Editing a minibinder against Rotaria maturase K

The target is maturase K from Rotaria, possibly just one domain of it. The site follows its N-terminal strand and takes in nearby loops and a helix.

Target sequence: MTYLEKLTLYLRLHDRNIFVNGTHLHREILMHMSQLHTFIFYISTEIEINDSIDRLSDNDIQQTFTNIGYHRVACAVNYYHKSKAICHVFSLPFVFDRLIKICNHFPAAIYEHVTELTILDDILFNYEFIVRIRKAFPSLNDLTIVILQPPSDEFGEDELRENQSIAIMKYLHLTGLATSYESDDYL

Starting binder, 64 residues: MATDLRIEAFDADATIYVEDDKLVFIFGGQKFKADKDDEEEIEALASALKDLGIDAEASPEDED

Predicted structure:
């Protein structure tokens, strides 16, 4: 008798109207696979929301996994301008080589295998943030930081953030060692 | 006998669920099904996803 024992999923989903969380994974997949011994996953969901939808916290999403007995899971949800939200849910330890569009407050963990990281946020970063990245991502080769501009109704206010984003991305877009750029800040 | 399945779909509109003991994967509006207890169907699912450019792999696992 053959059975599926291990399932590994890396899914980046968009054009959806709800987040994927522990309740959905249990109902749609896990409850039907009693012989599954190992479930390794990274699932991100990008949705458009309106002002009438209550915002969920990281803890709200985390609780859905705790409710189904999954405790080695990390979650991060962030809300952006233009009514966009991105929720990341993933098993620990993180085994994938890419982590794309995660927010500045990414879960505390060591992402040993990540070589490509994209940060998406609307907050300027500083040296402490770079130190956090270097500690959390020891194998990192390619770092992209995108700072989103708020919706603009005034002329000229966005140039500082956009210029800093461009300069920072150029400096941090290196395959070089962290020691080559740890002290330089061309903000 | 046990089977390992890995699917890595990037920037996709994909859905995965289990229905009637079949693993169902929907990608780009196209539906793929494999009996979760049938190694050949799981391997065919992974192969079909590979043909679309999705990084997918199915492998048998040694019994100990």
């Amino acid at each position: 008798m053959t059975y599926l024992e291990k399932l590994t999923l890396y899914l980046r989903l968009h054009d959806r109207n709800i987040f994927v969380n522990g309740t959905h994974l249990h109902r749609e997949i896990l409850m039907h696979m009693s012989q599954l011994h190992t479930f390794i996953f990274y699932i991100s969901t990008e949705i458009e929301i309106n002002d009438s939808i209550d915002r969920l916290s990281d803890n709200d999403i985390q609780q859905t996994f705790t409710n189904i007995g999954y405790h080695r899971v990390a979650c991060a949800v962030n809300y952006y301008h233009k009514s966009k939200a991105i929720c990341h849910v993933f098993s620990l330890p993180f085994v994938f080589d890419r982590l794309i569009k995660i927010c500045n407050h990414f879960p505390a963990a060591i992402y040993e295998h990540v070589t490509e990281l994209t940060i998406l946020d609307d907050i300027l970063f500083n040296y402490e943030f770079i130190v956090r990245i270097r500690k959390a991502f020891p194998s990192l080769n390619d770092l992209t930081i995108v700072i989103l501009q708020p919706p603009s109704d005034e002329f000229g206010e966005d140039e500082l953030r956009e210029n800093q984003s461009i300069a920072i991305m150029k400096y941090l877009h290196l395959t070089g060692l962290a020691t080559s750029y740890e002290s330089d800040d061309y903000l | 006998m046990a089977t390992d399945l890995r699917i890595e779909a990037f920037d996709a509109d994909a859905t995965i669920y289990v229905e009637d003991d079949k693993l169902v994967f929907i990608f780009g509006g196209q539906k793929f099904k494999a009996d979760k207890d049938d190694e050949e169907e799981i391997e065919a699912l992974a192969s079909a996803l590979k043909d679309l450019g999705i990084d997918a792999e199915a492998s048998p696992e040694d019994e100990d």

The binder's first strand pairs with the target's strand through backbone hydrogen bonds, while its second reaches the helix at target Glu28, Ile29 and His32. All structures and outcomes here are computed predictions, not assay results. Each candidate edits the parent, the best design so far.

The first edit, I16Q, replaces a second-strand isoleucine resting against target Leu9 and Ile29. Predicted binding is severely impaired. No reliable pose emerges, plausibly because a polar amide suits this hydrophobic patch poorly.

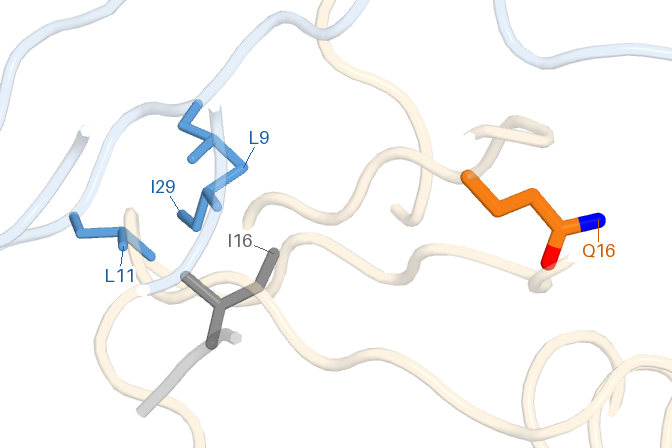
I16Q overlaid on the parent's pose, with the old side chain gray, the new orange, and target Leu9, Leu11 and Ile29 blue. These views use one predicted model apiece and draw its polar contacts as dashes; the text counts only contacts that most of the models share.

D37R reverses the charge of a loop residue that grazes target Thr2 and Tyr3. The variant is predicted to bind far less tightly than the parent. It cannot be placed with confidence, which such faint contacts do not explain.

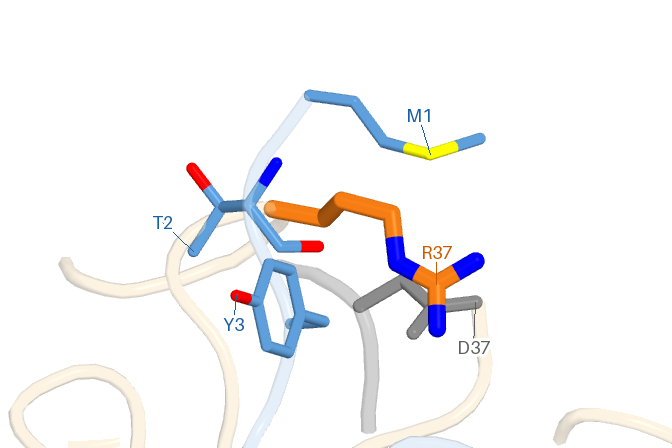
D37R overlaid on the parent's pose, near target Met1, Thr2 and Tyr3.

Consider T3L, in the first strand, where threonine pairs with the backbone of target Tyr3 and Glu5. It greatly improves predicted binding and is carried forward. Leucine keeps that pairing, extends it to target Lys6 and lies against target Thr2. Binder Leu5 gains contact with target Leu4, although binder Ile16 loses target Ile29. The larger nonpolar side chain may seat the strand better.

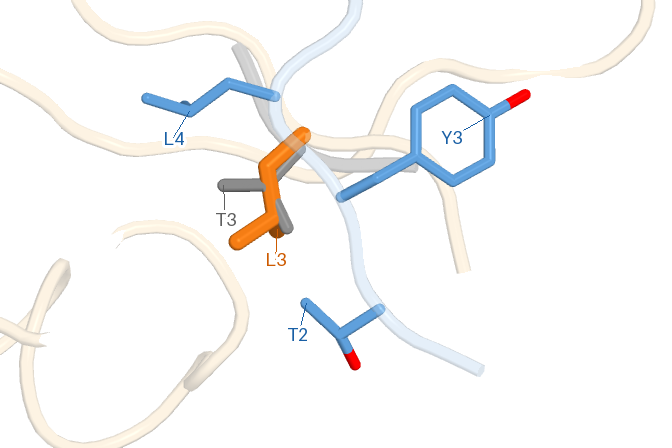
T3L beside target Thr2, Tyr3 and Leu4.

K36I changes a loop lysine that now only brushes target Tyr3, Leu4, His32 and Met33. Of the two designs, the parent is by far the better predicted binder. Isoleucine gains a backbone hydrogen bond to target Leu4, so the local contacts leave the loss unexplained.

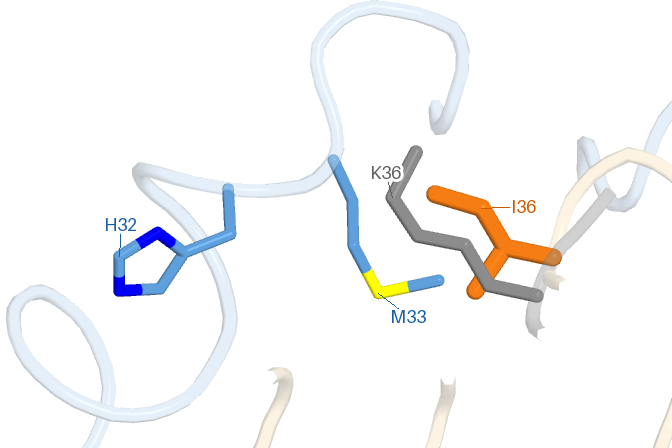
K36I near target His32 and Met33.

L5M alters a first-strand leucine that touches target Leu4 and Leu7 and pairs with target Lys6 and Thr8. Modelled binding is strongly impaired. Methionine retains all of this except the Leu4 contact, suggesting that leucine's branched shape fills the space better than a flexible chain.

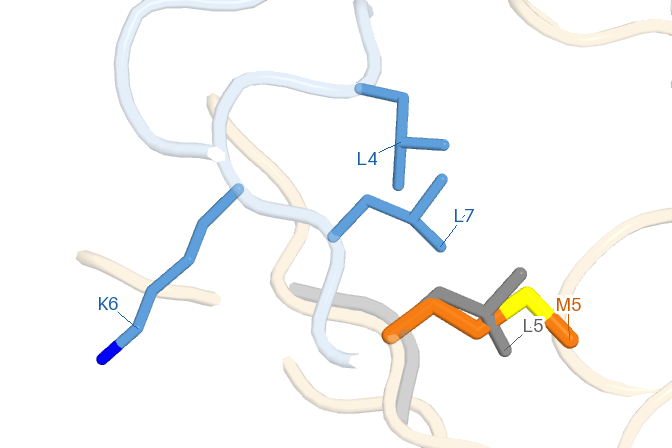
L5M beside target Leu4, Lys6 and Leu7.

Y17D replaces a second-strand tyrosine in light contact with target Glu28 and Ile29. This candidate is expected to bind much less tightly. The new carboxylate sits near that of target Glu28, making repulsion a likely cause.

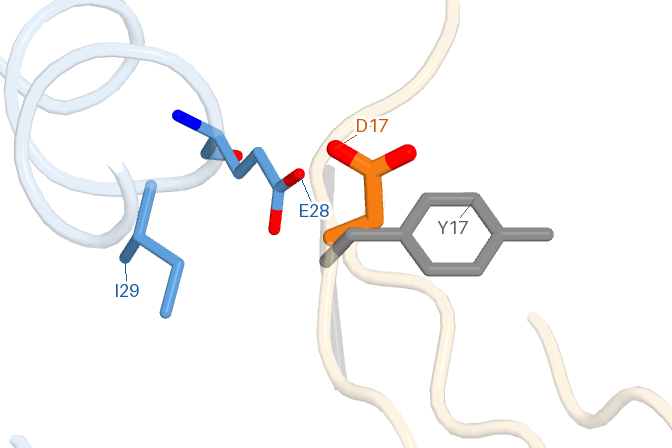
Y17D near target Glu28 and Ile29.

Take F10Y, which adds a hydroxyl to a loop phenylalanine lying against target Tyr10 and Arg98. It improves predicted binding and joins T3L in the parent. The ring keeps both partners, and a hydrogen bond involving backbone forms with target Arg12, perhaps steadying the loop. Elsewhere, binder Leu23 replaces binder Val18 against target Met33.

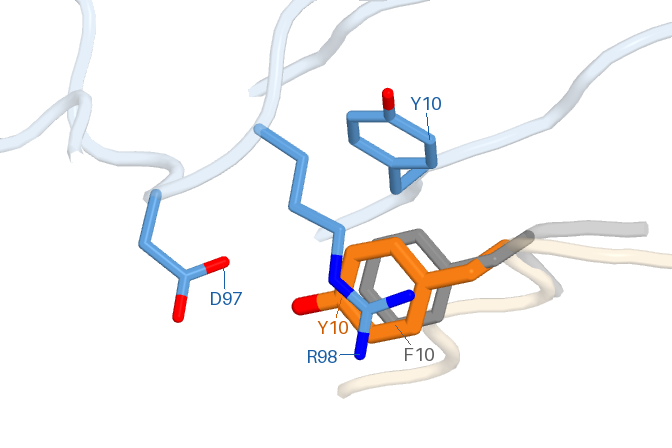
F10Y with target Tyr10, Asp97 and Arg98.

K36I returns on this new parent, whose lysine skims target Tyr3, Leu4 and His32. The prediction again favors the parent by a wide margin. Isoleucine makes only glancing contacts, and binder Leu23 loses target Met33. Lysine's charge or flexibility may matter to the binder's own loop.

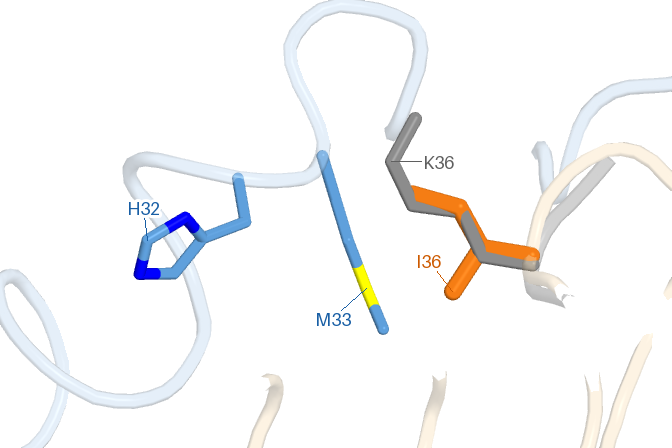
K36I in the F10Y background, near target His32 and Met33.

V18A trims a second-strand valine that meets target His32 and bonds to the backbone of target Glu28. Computed binding is badly impaired. Both contacts survive, but binder Ile42 parts from target Leu4, so the smaller side chain may loosen the surrounding packing.

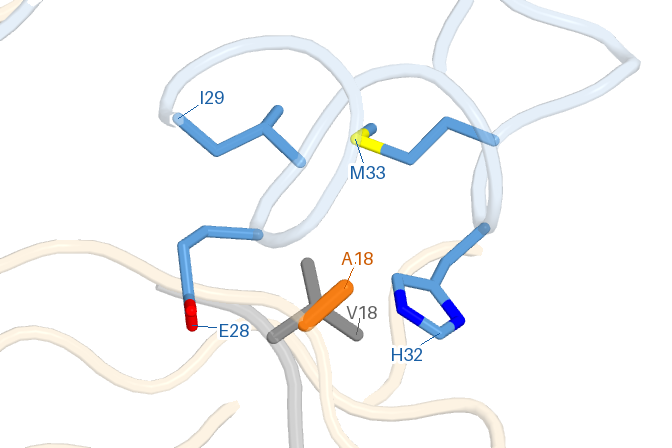
V18A with target Glu28, Ile29, His32 and Met33.

D38A removes a loop carboxylate from a residue that scarcely reaches target Thr2. The variant is predicted to bind far more weakly. Its pose is uncertain; since this aspartate immediately precedes the binder's helix, it may serve as a helix cap.

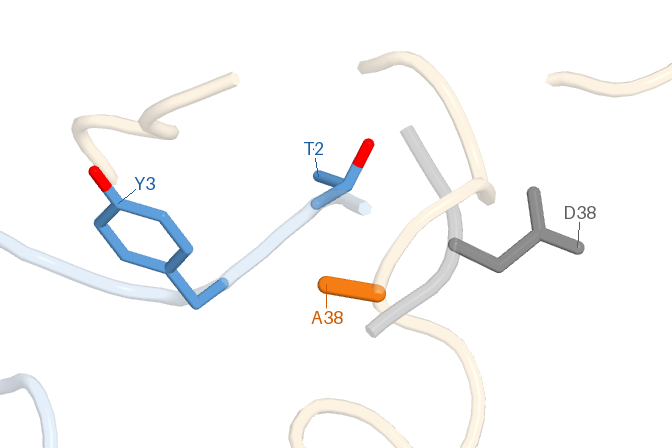
D38A near target Thr2 and Tyr3.

Now consider D38T, at the same aspartate on the fringe of target Thr2. It sharply worsens predicted binding. Threonine finds no lasting target contact, and binder Glu8 trades target Phe96 for a salt bridge with target Arg98. Threonine can also cap helices, so aspartate's particular charge or geometry may be what counts.

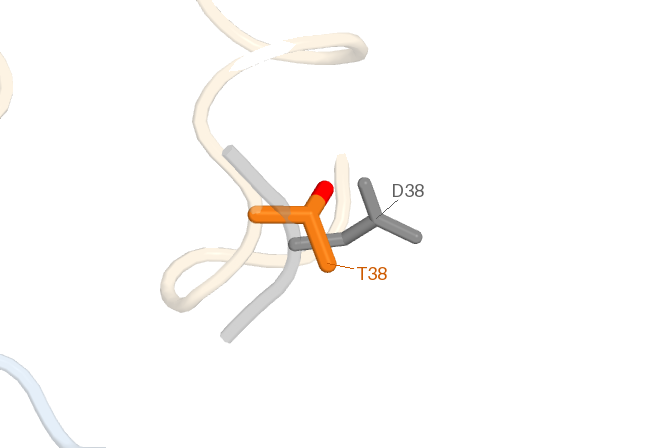
D38T, with the parent overlaid on the variant's pose.

E39P puts proline at the start of the binder's helix, where glutamate lightly touches target Thr2. The parent is the better predicted binder of the two. Proline rests against that threonine, a gain that does not account for the result.

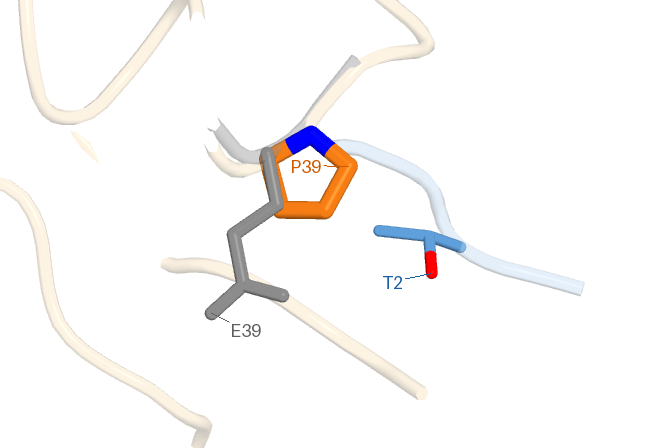
E39P beside target Thr2.

I7Y replaces a first-strand isoleucine that covers target Leu9 and pairs with target Thr8 and Tyr10. Predicted binding is greatly impaired. The pose shifts, and the new tyrosine pairs with target Tyr10 and Arg12, two residues along. The bulky ring probably fits the original register poorly.

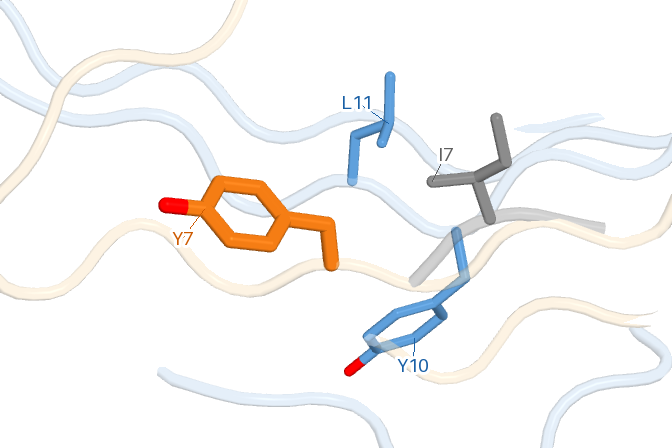
I7Y near target Tyr10 and Leu11, with the parent overlaid on the variant's pose.

E8W enlarges a first-strand glutamate lying against target Tyr10 and Phe96. The variant is expected to bind far less tightly. Tryptophan keeps both aromatic neighbors and contacts appear elsewhere, so the interface offers no clear explanation.

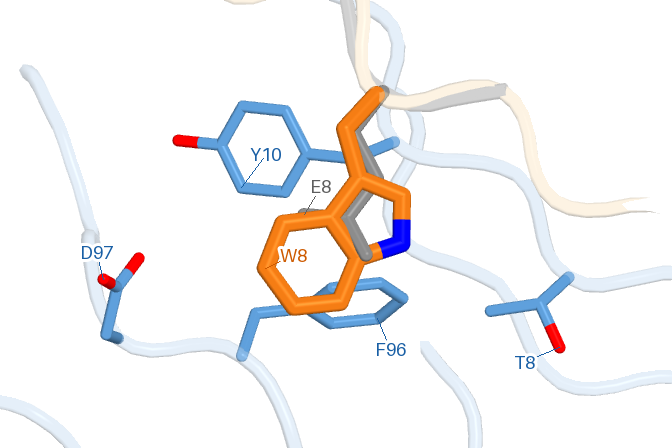
E8W with target Thr8, Tyr10, Phe96 and Asp97.

Next is I7G, which deletes the binder side chain covering target Leu9. It makes modelled binding much worse. The strand slips into the same register as with tyrosine. Because both a larger and a smaller residue do this, isoleucine's fit and preference for strands seem to set the alignment.

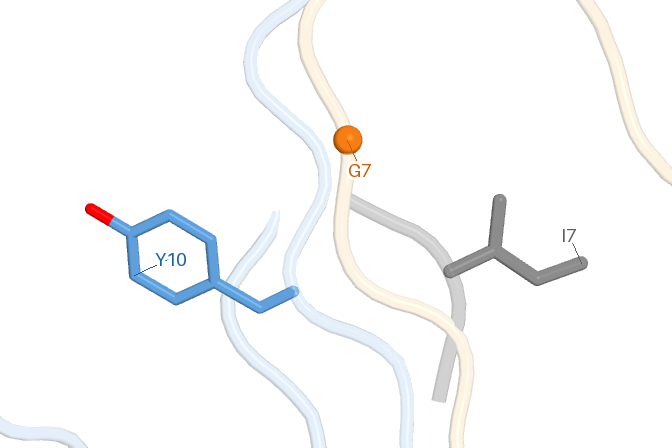
I7G near target Tyr10, with the parent overlaid on the variant's pose.

D13E lengthens a loop aspartate that touches target His14, lies near the like-charged target Asp15 and forms a salt bridge with target Arg16. Neither design is clearly the better predicted binder, so the parent stays. Glutamate keeps the first two neighbors but loses the bridge, which may therefore contribute little.

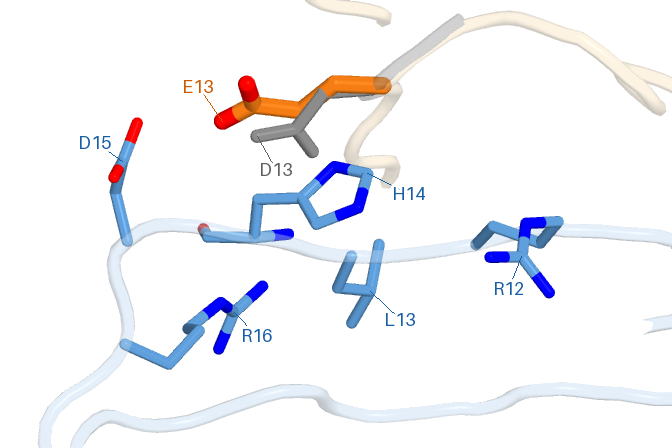
D13E with target His14, Asp15 and Arg16.

K36F puts an aromatic ring in place of the loop lysine that grazes target Tyr3, Leu4 and His32. Predicted binding is impaired. Phenylalanine contacts target Leu4 and Met33 and bonds to the Leu4 backbone, but binder Ile42 loses Leu4 and binder Leu23 loses Met33. The ring may only partly compensate.

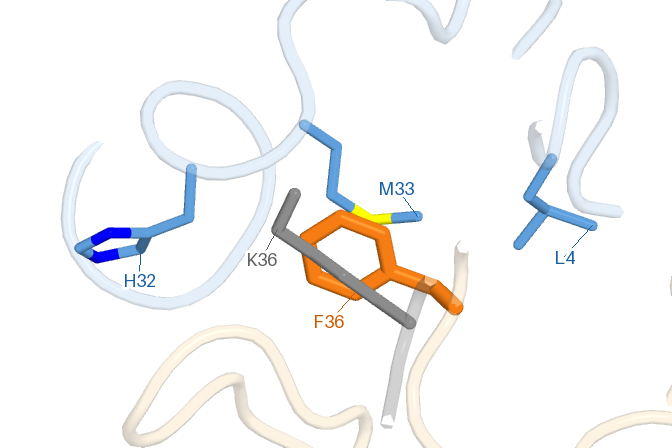
K36F with target Leu4, His32 and Met33.

K36A cuts that same lightly engaged lysine down to a methyl group. This candidate is predicted to bind much less tightly than the parent. Alanine gains the same backbone bond and suffers the same losses at binder Leu23 and Ile42, without a ring to compensate. Every replacement tried here removes the charge, a possible common cause that the contacts cannot establish.

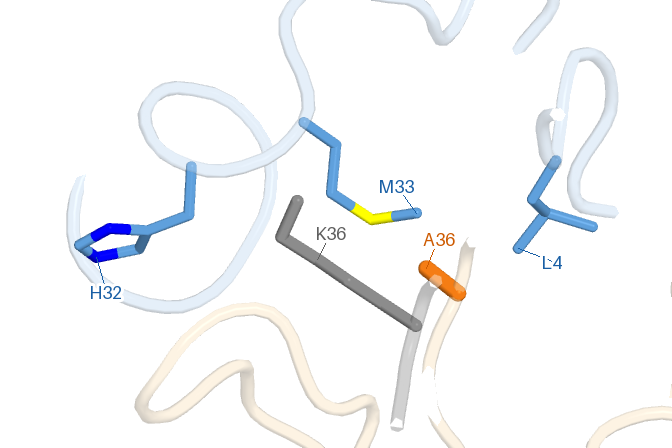
K36A with target Leu4, His32 and Met33.

The best design overall carries T3L and F10Y. It is predicted to bind far better than the starting design, with a confidently modelled interface.

Final sequence: MALDLRIEAYDADATIYVEDDKLVFIFGGQKFKADKDDEEEIEALASALKDLGIDAEASPEDED

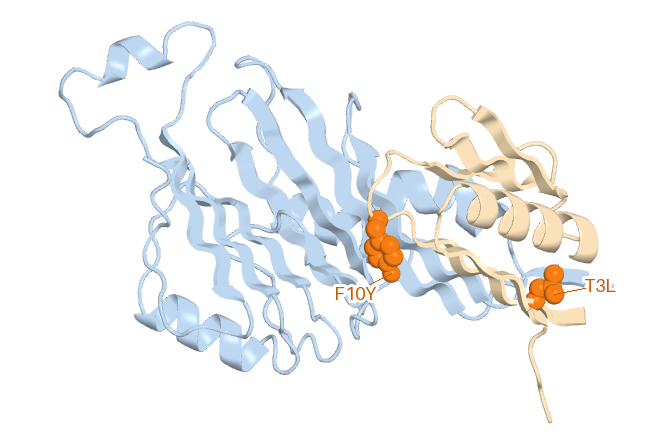
The final complex, with the target pale blue, the binder pale orange and the T3L and F10Y side chains as orange spheres.

Against this target, the predictions favor a binder strand paired in register with the N-terminal strand and supported by branched hydrophobic side chains. On the binder, that means Leu3, Leu5 and Ile7, with Ile16 against target Leu9 and Val18 against target His32. Tyrosine is preferred to phenylalanine at binder position 10, beside target Tyr10 and Arg98, while position 13 accepts either acidic residue.

The predictions also favor keeping the binder's charged Glu8, Lys36, Asp37, Asp38 and Glu39, even though most hardly touch the target. They disfavor resizing binder Ile7, shrinking Val18, putting an amide at position 16 or placing an acid beside target Glu28. Extra contacts alone are a poor guide to better predicted binding.